# Reading a Helical Binder Interface, Mutation by Mutation

The most distinctive residue of this site is a phenylalanine on one of the target's helices, touched by several binder side chains at once. The target is the Insertion element IS150 protein InsJ-like helix-turn-helix domain-containing protein, or one domain of it. Helix-turn-helix domains are best known for binding DNA. The binder is a 92-residue helical miniprotein. Every structure and binding outcome below was computed, not measured.

Target sequence: MIMGNILTSEQRTALKSRHGNERDRRVCDRIKTVLLYDKGWSYGEIAEALLLSEEAIRKHVRDYQKFNRLLSKLDNDVEWCYKYLI

Starting binder sequence: MDPRLDKLQDKLIAGFLQAAKLKDEKRKQIVFEKSKRTLVELIQAVYENMKNMGMADPGAEARAEALKARARKMTDPKELIEYTKEAMKTLS

Modelled complex:
């Protein structure tokens, strides 16, 4: 199983910056989870470091990946509509 | 992650396709107005999910509001399709 390397350099830099300005603890935990997972940390390692359940960590990673897939799907669907209808 | 997001995307695409198939101008206008409302809701939902995941920069809220305001004023179905693509890029 290949873990990590799910972010571009630009995405990583942006998440680090937003973490520095974020006051919502739950959003901070989501950012930390994604950054550590990108570095190749296991769910168990992240859960221990952040004092969260392993299930919460799995959910954060799944939610991030699903959101990106939905945005990509939208972009593709709209592009198809534009080409087909215009 | 907001399960509404997937439904809003599907509804918007279905509306674009429906409007293209209709021959009755009154029915086309009704579908177009629905599509504008769906796009406004989608812009807001995308922004909210980005914020919750730490993906929203400080200017993202203002951009989302401007994008919604412009979507409400649109009058051309082809322009709305093009705008949807531009709006998603502007949010990111």
């Amino acid at each position: 199983m290949i873990m990590g390397n799910i972010l571009t350099s630009e995405q990583r830099t942006a998440l680090k910056s937003r973490h520095g300005n974020e006051r919502d603890r739950r959003v901070c935990d989501r950012i930390k989870t994604v950054l550590l997972y990108d570095k190749g940390w296991s769910y168990g390692e992240i859960a221990e470091a952040l004092l969260l359940s392993e299930e919460a960590i799995r959910k954060h990673v799944r939610d991030y990946q699903k959101f990106n897939r939905l945005l990509s799907k939208l972009d593709n669907d709209v592009e198809w509509c534009y080409k087909y209808l215009i | 992650m907001d399960p509404r997001l997937d439904k809003l995307q599907d509804k918007l695409i279905a509306g674009f396709l429906q409007a293209a198939k209709l021959k009755d101008e009154k029915r086309k206008q009704i579908v177009f107005e629905k599509s504008k409302r769906t796009l406004v809701e989608l812009i807001q939902a995308v922004y909210e999910n980005m914020k919750n995941m730490g993906m929203a920069d400080p200017g993202a809220e203002a951009r989302a509001e401007a994008l919604k305001a412009r979507a409400r004023k649109m009058t051309d179905p082809k322009e709305l399709i093009e705008y949807t693509k531009e709006a998603m890029k502007t949010l990111s």

The phenylalanine is the target's F67. Around it lie greasy residues (the target's L70, L71, L74, V78, C81 and L85) and a charged fringe that includes the target's R18, K73, D75 and E79. The starting design met this surface with helices 1, 2 and 4 and the loop after helix 2. It served as the first running best, and each mutant was built on the running best of its moment.

## A56Y + I81W

Binder A56, in the loop after helix 2, made a backbone H-bond to the target's R18. Binder I81, on helix 4, packed against the target's C81 and Y82. This mutant put a large aromatic ring at both positions.

Predicted affinity fell sharply, and the running best stayed in place. The model did not settle on a trustworthy pose, so there were no new contacts to interpret. The added bulk may have been too much for one or both sites, but the pair cannot be separated.

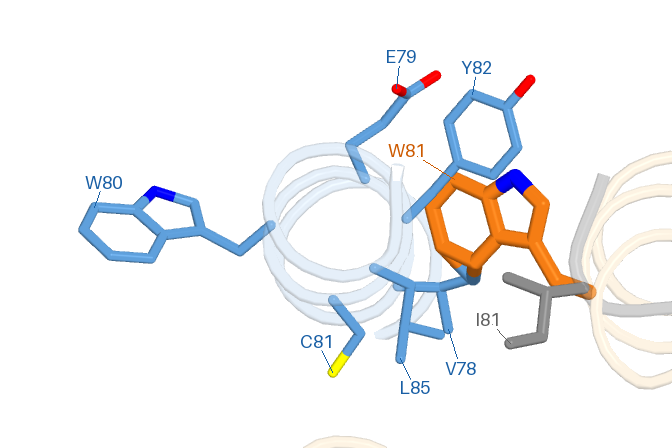
Close-up of I81W, with the old side chain in gray, the new one in orange and the target's V78, E79, W80, C81, Y82 and L85 in blue. These views use one predicted model apiece and draw its polar contacts as dashes; the description keeps to bonds found in a majority of the models.

## M55L + K85E

Binder M55, also in the loop, gave a backbone H-bond to the target's R18 and packed on the target's Y64 and F67. Binder K85, on helix 4, formed a salt bridge with the target's E79. The first mutation kept a greasy side chain, while the second reversed a charge.

The model predicted a large loss, and the mutant was dropped. L55 still packed on the target's Y64 and F67 and added L15, but its H-bond to R18 was gone. E85 sat near the target's D75, and repulsion between like charges probably contributed.

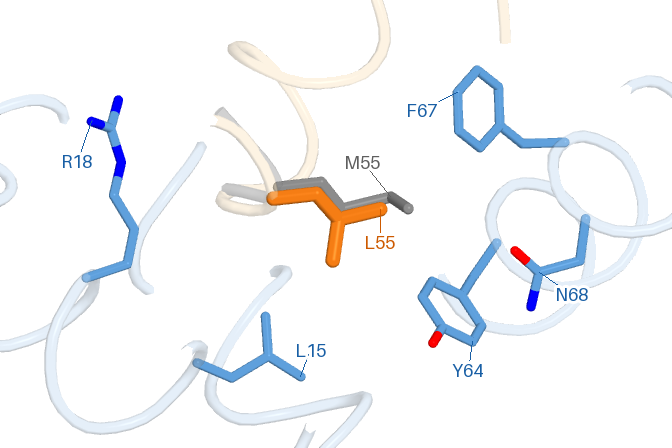
Close-up of M55L, with the target's L15, R18, Y64, F67 and N68.

## Q9V + G54W

Binder Q9, on helix 1, used its side chain to H-bond to the backbone of the target's L70, and packed on the target's L70 and L74. Binder G54, in the loop, made only slight contact with the target's L15, R18, V27 and I31.

This mutant was less likely to bind, by the model, and was not carried forward. V9 kept the packing but could not make the side-chain H-bond. W54 packed on the target's R26 and R30. Elsewhere, M1 lost its contacts with the target's D63, and V46 exchanged the target's L71 for F67. The large ring may have disturbed the fit around the loop.

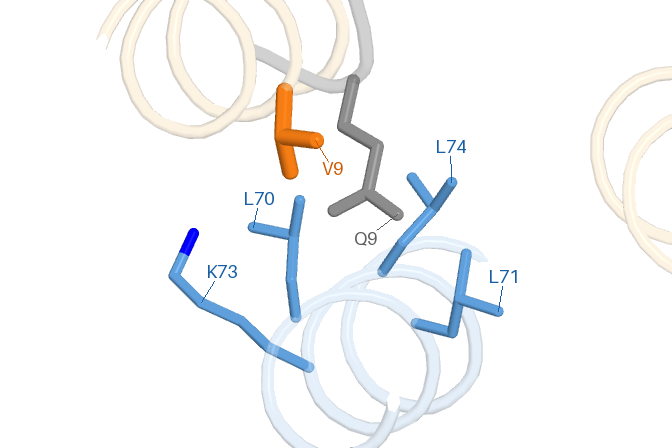
Close-up of Q9V, with the target's L70, L71, K73 and L74.

## I81K + E82N

These neighbors sit on helix 4. Binder I81 packed on the target's C81 and Y82, and binder E82 both H-bonded to and packed on the target's Y82. The mutations placed a charge at 81 and removed one at 82.

Predicted affinity dropped by a wide margin, leaving the running best unchanged. No reliable pose emerged. A plausible reason is that lysine's charge was poorly suited to the greasy contact I81 had made, though E82N may also have played a part.

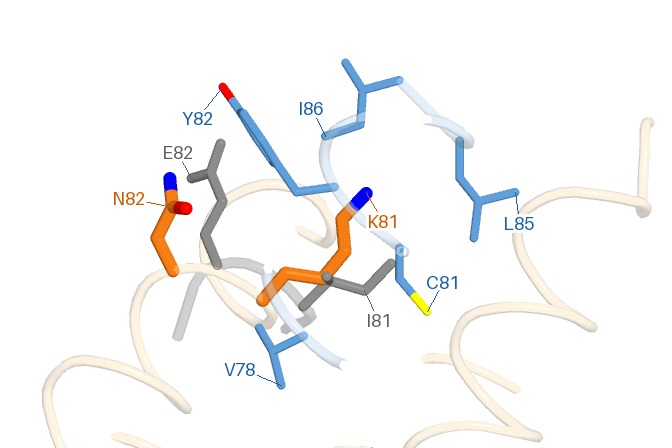
Close-up of I81K and E82N, with the target's V78, C81, Y82, L85 and I86.

## I13Y + L17Y

Binder I13 and L17 lie one turn apart on helix 1. I13 packed on the target's D77, V78 and C81, and L17 on the target's C81 and L85. Both became tyrosine.

The outcome was a large predicted loss, and the mutant was set aside. Again the model offered no dependable placement for the new side chains. Two bigger, more polar residues were probably hard to fit where two aliphatic ones had been.

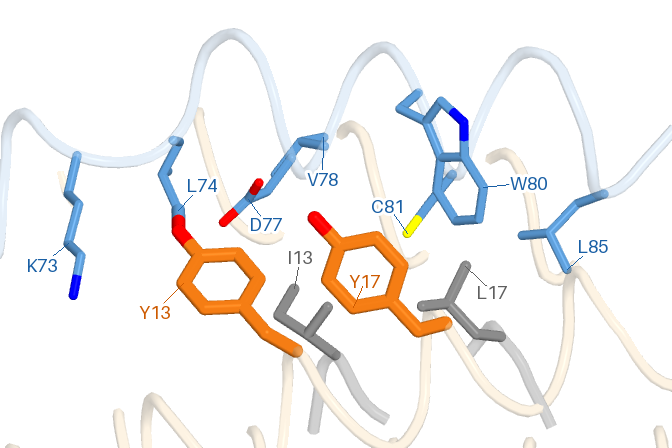
Close-up of I13Y and L17Y, with the target's K73, L74, D77, V78, W80, C81 and L85.

## D10E + F16L

Binder D10, on helix 1, formed a salt bridge with the target's K73. Farther along the helix, binder F16 packed on the target's C81. One mutation lengthened an acid, and the other replaced an aromatic ring with a smaller aliphatic group.

Predicted affinity fell, so the running best held. E10 found no lasting partner despite keeping its charge, and L16 only grazed the target's C81. Binder D6 and Q9 also lost their packing on the target's L70. The missing charge pair and the smaller side chain at 16 are both reasonable suspects.

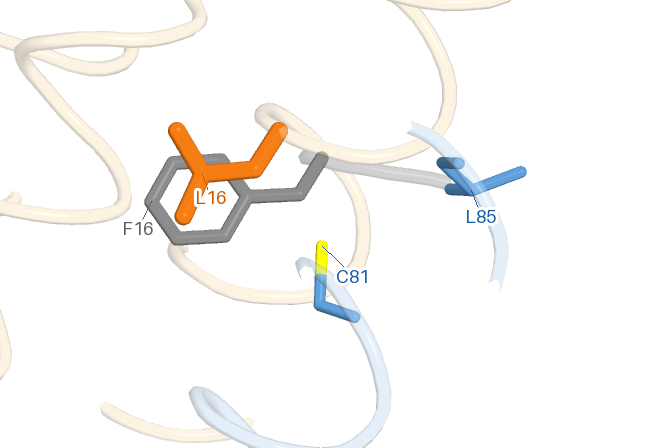
Close-up of F16L, with the target's C81 and L85.

## A56H + D57N

Both loop residues faced the target's R18: binder A56 through a backbone H-bond, binder D57 through a salt bridge. The mutant enlarged the first and neutralized the second.

It was less likely to bind, by the model, and was not kept. H56 preserved the backbone H-bond and added a side-chain H-bond and packing on R18, while N57 hardly touched that residue. Asparagine has no charge with which to pair with arginine, which may have outweighed the gains at 56.

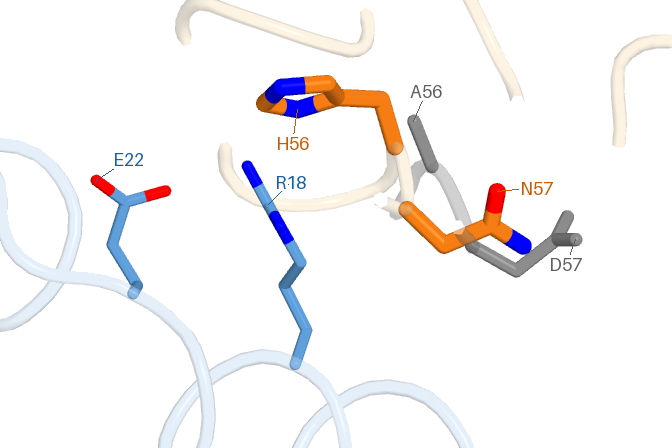
Close-up of A56H and D57N, with the target's R18 and E22.

## L5I + V46I

Binder L5, on helix 1, packed on the target's F67, and binder V46, on helix 2, packed on the target's L71. Both mutations exchanged one aliphatic side chain for another.

Even so, the model predicted a large loss, and neither mutation was carried on. I5 still packed on F67, and I46 touched both F67 and L71. Binder M1 lost its contacts with the target's D63, and Q9 its packing on L70. These changes do not clearly explain so large a drop.

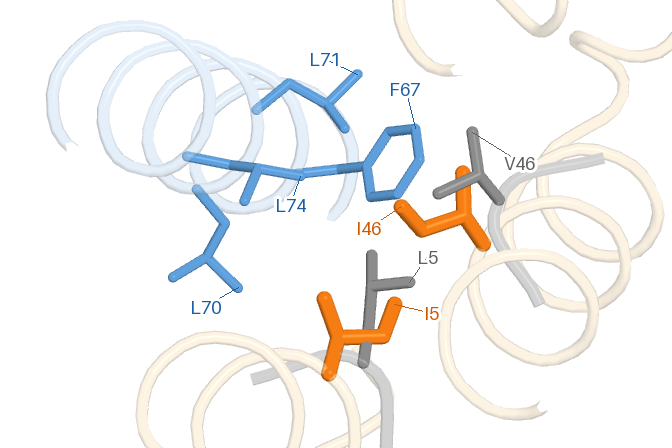
Close-up of L5I and V46I, with the target's F67, L70, L71 and L74.

## D6E + S92Q

Binder D6, on helix 1, packed on the target's L70. Binder S92, at the chain's far end, had no lasting contact with the target. The mutant gave 6 a longer acid and 92 a longer polar side chain.

Predicted affinity rose, and this mutant became the running best. E6 still packed on L70, and Q92 came just within reach of the target's L71. The extra length may have helped at either end, but the contacts changed too little to say which mutation mattered.

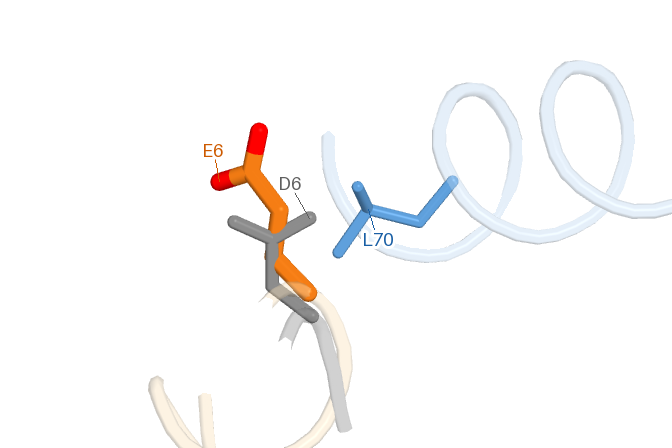
Close-up of D6E, with the target's L70.

## E6W + I13A

Position 6 now held the glutamate that packed on the target's L70. Binder I13 still packed on the target's D77, V78 and C81. The mutant put a large aromatic at 6 and cut the side chain at 13 down to a methyl group.

The model predicted a steep loss, and E6 and I13 both stayed. It gave no usable pose. Alanine offers far less greasy surface than isoleucine, a likely handicap, but the tryptophan may have been just as costly.

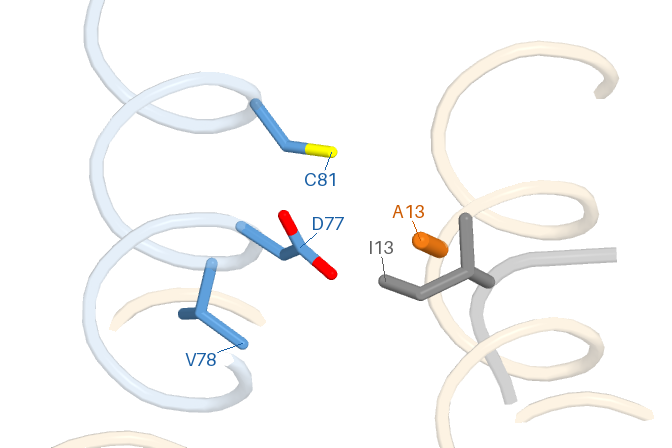
Close-up of I13A, with the target's D77, V78 and C81.

## M1A + I81V

Binder M1, at the start of the chain, made a backbone H-bond to the target's D63 and packed on the target's D63, K66, F67 and L70. Binder I81 now packed on the target's C81, Y82 and I86. Both mutations trimmed a greasy side chain.

Predicted affinity was essentially unchanged, and the running best was retained. A1 kept the backbone H-bond but packed only on K66, while V81 kept all three of its partners. Valine is close to isoleucine in size and greasiness, which probably made that exchange easy to absorb.

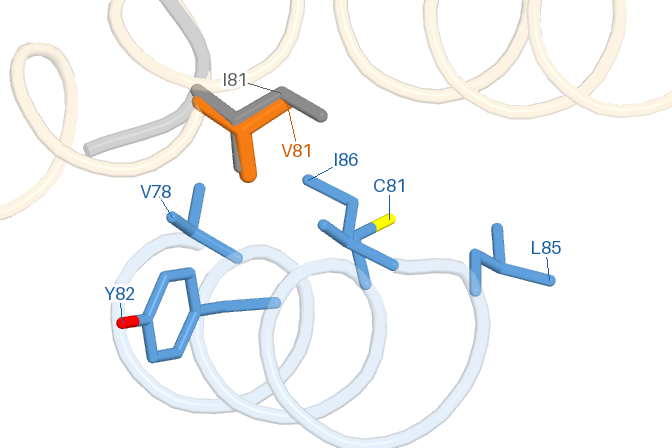
Close-up of I81V, with the target's V78, C81, Y82, L85 and I86.

## F16M + M50E

Binder F16 packed on the target's C81, and binder M50, on helix 2, on the target's F67. The mutations removed a ring at 16 and introduced a negative charge at 50.

Predicted affinity fell heavily, and the mutant was discarded. Both new side chains kept their old partners, so contact alone was not enough. Binder M55 lost its packing on F67, and K85 lost a salt bridge with the target's D75 while gaining contact with V78. A charge against the greasy ring of F67 is a likely part of the problem.

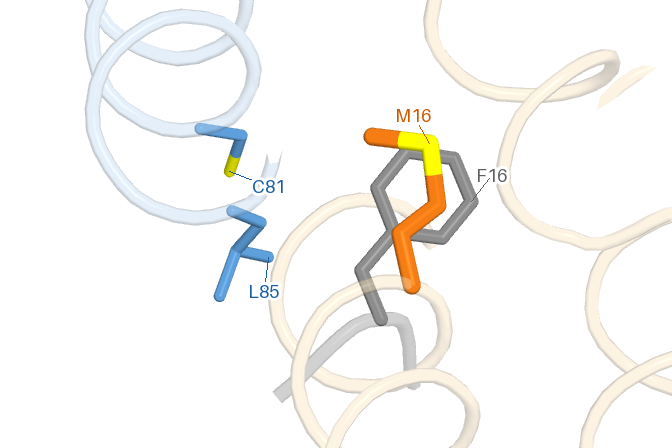
Close-up of F16M, with the target's C81 and L85.

## N49T + E82L

Binder N49, on helix 2, packed on the target's F67. Binder E82, on helix 4, H-bonded to and packed on the target's Y82. Both mutations made the binder less polar beside an aromatic residue.

The model predicted a gain, and the mutant became the new running best. T49 still packed on F67, and L82 on Y82 without the H-bond. Binder V46 picked up packing on F67, while M1 lost L70. Greasier surface beside these two rings may account for the gain, with the credit undivided.

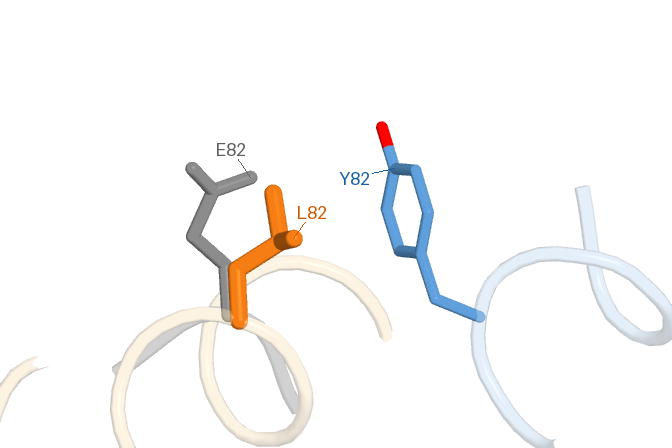
Close-up of E82L, with the target's Y82.

## M55W + A56Y

Binder M55 gave its backbone H-bond to the target's R18 and packed on the target's Y64 and F67. Binder A56 by now only skimmed R18. The mutant placed two large aromatics side by side in the loop.

A large predicted loss followed, and the running best was unchanged. W55 kept its H-bond and reached the target's L15, R30, I31, V34 and Y64, but no longer packed on F67. Y56 made a backbone H-bond to R18, and V46 lost the target's L71. More contacts did not mean better predicted binding here; the bulk may have come at the expense of the fit elsewhere.

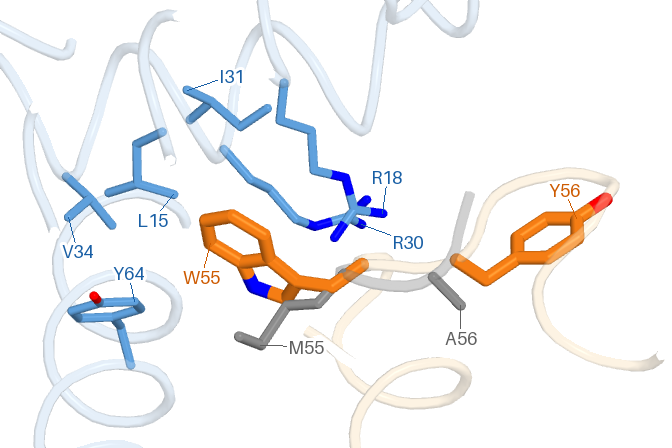
Close-up of M55W and A56Y, the old binder laid onto the new pose, with the target's L15, R18, R30, I31, V34 and Y64.

## Q9F + V46I

Binder Q9 still H-bonded to the backbone of the target's L70 and packed on L70 and L74. Binder V46 now packed on the target's F67 and L71. The mutant exchanged a polar side chain for an aromatic one and slightly enlarged an aliphatic one.

The model saw no real difference, so the running best stood. F9 gave up the H-bond and L70, packing instead on the target's K73, L74 and D77. I46 kept both partners. New greasy contact at 9 may have made up for the lost H-bond.

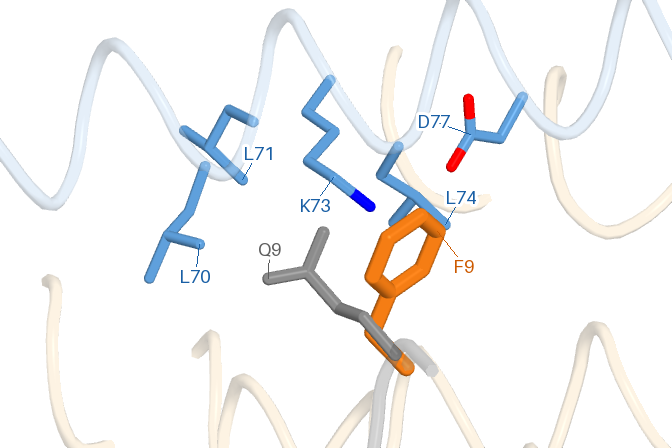
Close-up of Q9F, with the target's L70, L71, K73, L74 and D77.

## L17M + K78G

Binder L17, on helix 1, packed on the target's C81, and binder K78, on helix 4, on the target's I86. One mutation kept a greasy side chain; the other removed a side chain altogether.

Predicted affinity held level, and neither mutation was adopted. M17 made only light contact with the target's C81 and L85, as G78 did with Y82 and I86. The packing lost at these two positions was probably worth little, or was offset in ways the contacts do not show.

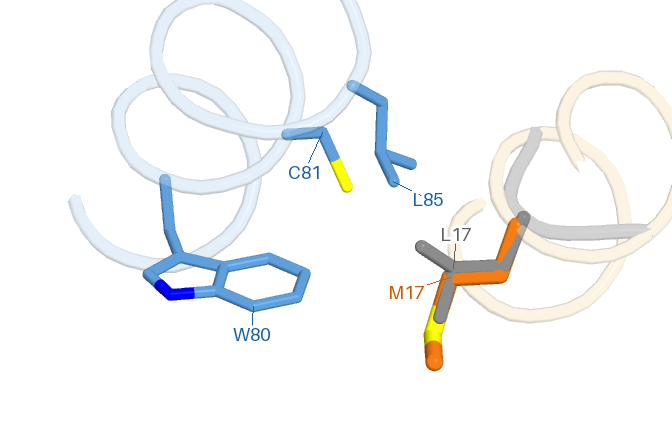
Close-up of L17M, with the target's W80, C81 and L85.

## N52V + I81L

Binder N52, near the end of helix 2, made a backbone H-bond to the target's R30. Binder I81 now packed on the target's Y82 and L85. Both received aliphatic replacements.

By the model, this mutant was about as likely to bind as the running best, which was kept. V52 packed on R30 without the H-bond, and L81 packed on the target's V78, C81 and Y82. Binder M1 lost its H-bond to D63, and F16 its packing on C81. Leucine's similar greasiness probably helped position 81 tolerate the change.

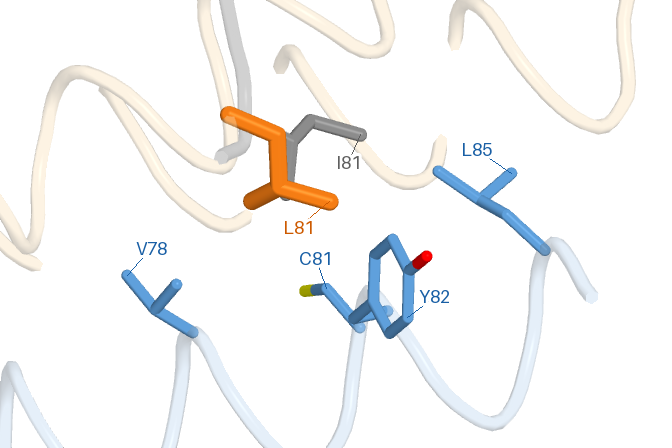
Close-up of I81L, with the target's V78, C81, Y82 and L85.

## G54Y + L82M

Binder G54 still made only faint contact with the target's L15, R18, V27 and I31, while binder L82 packed on the target's Y82. The mutant put an aromatic in the loop and exchanged one greasy side chain for another on helix 4.

Predicted affinity declined, and the running best remained. Y54 packed on the target's R26, V27 and R30, and M82 stayed on Y82. Binder M53 and M55 gained contacts too, but M1 lost the target's D63 and V46 lost L71, as they had with G54W. A large ring in place of glycine probably shifted the fit.

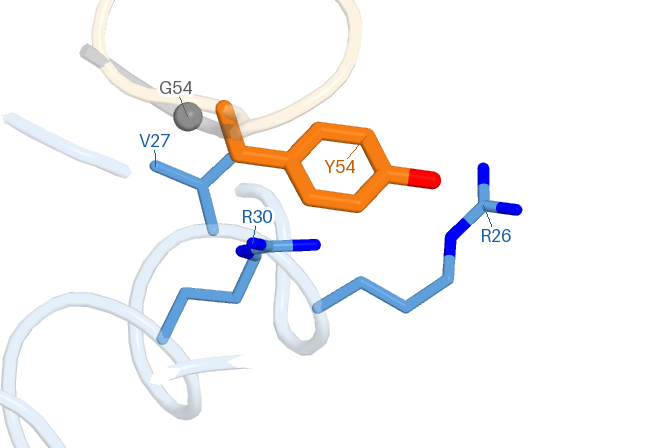
Close-up of G54Y, the old binder laid onto the new pose, with the target's R26, V27 and R30.

## M53Y + A56Q

Binder M53, on helix 2, packed on the target's D63, Y64 and F67. Binder A56 lay lightly against the target's R18. The mutations brought in an aromatic and a longer polar side chain.

The model predicted a loss, and the mutant was not carried forward. Y53 packed on the target's R30, D63 and Y64 but let go of F67, and Q56 gained nothing over alanine. Binder M55 also lost Y64. Weaker greasy packing around F67 is a reasonable explanation, though A56Q was never tested alone.

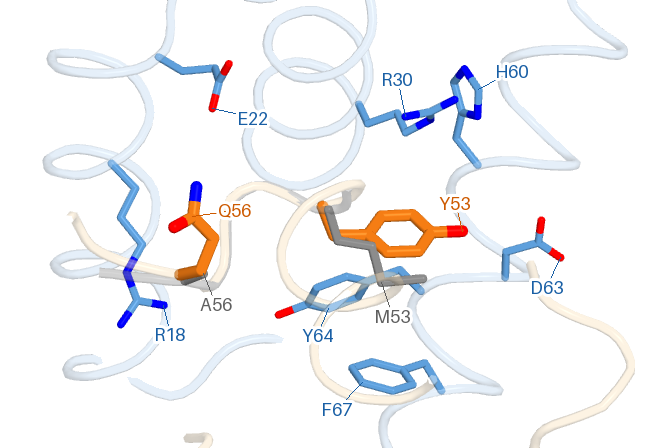
Close-up of M53Y and A56Q, with the target's R18, E22, R30, H60, D63, Y64 and F67.

## The final design

The last running best was the overall best. It carried D6E, S92Q, N49T and E82L, and its predicted affinity was far higher than the starting design's. In the final model, binder E6 both packed on the target's L70 and formed a salt bridge with K66.

Final binder sequence: MDPRLEKLQDKLIAGFLQAAKLKDEKRKQIVFEKSKRTLVELIQAVYETMKNMGMADPGAEARAEALKARARKMTDPKELILYTKEAMKTLQ

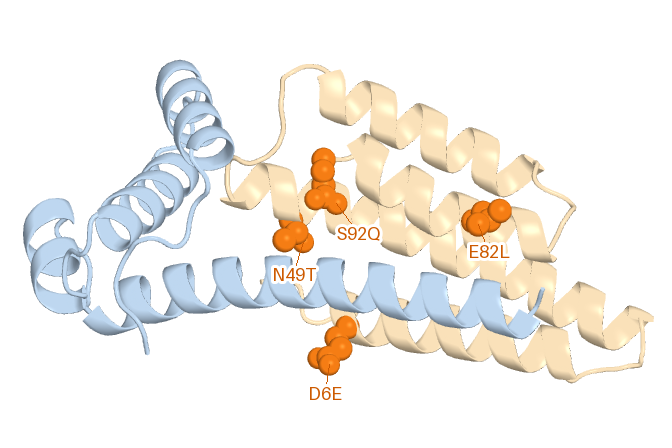
The whole final complex, target in pale blue and binder in pale orange, with the side chains that differ from the start as orange spheres.

## What this target wants from a binder

The predictions favor a greasy core with matched charges at its edge. On helix 1, binder L5, I13, F16 and L17 cover the target's F67 and the stretch from L74 to C81. Position 13 seems to want a mid-sized aliphatic, since tyrosine and alanine both came with large predicted losses. Phenylalanine looks preferable at 16, because leucine and methionine each accompanied a loss. Position 17 accepted methionine. All these mutations had partners, so the lessons remain tentative.

On helix 2, binder V46, T49, M50 and M53 gather near F67, where uncharged side chains look safest. On helix 4, position 81 favors an aliphatic: valine and leucine held level, while tryptophan and lysine came with steep losses. A greasy residue at 82 suits the target's Y82, with leucine the best supported choice.

Charge matters at the rim. Binder E6 and D10 face the target's K66 and K73, and binder K85 faces D75 and E79, so an acid at 85 is best avoided.

The loop calls for restraint. The predictions favor glycine at 54, where both aromatics tried came with losses, and alanine at 56, where every replacement did. At 55, methionine did better than leucine or tryptophan, though each came with a second mutation. The broader lesson is that new contacts are worth having only if the packing around F67 and its greasy neighbors survives.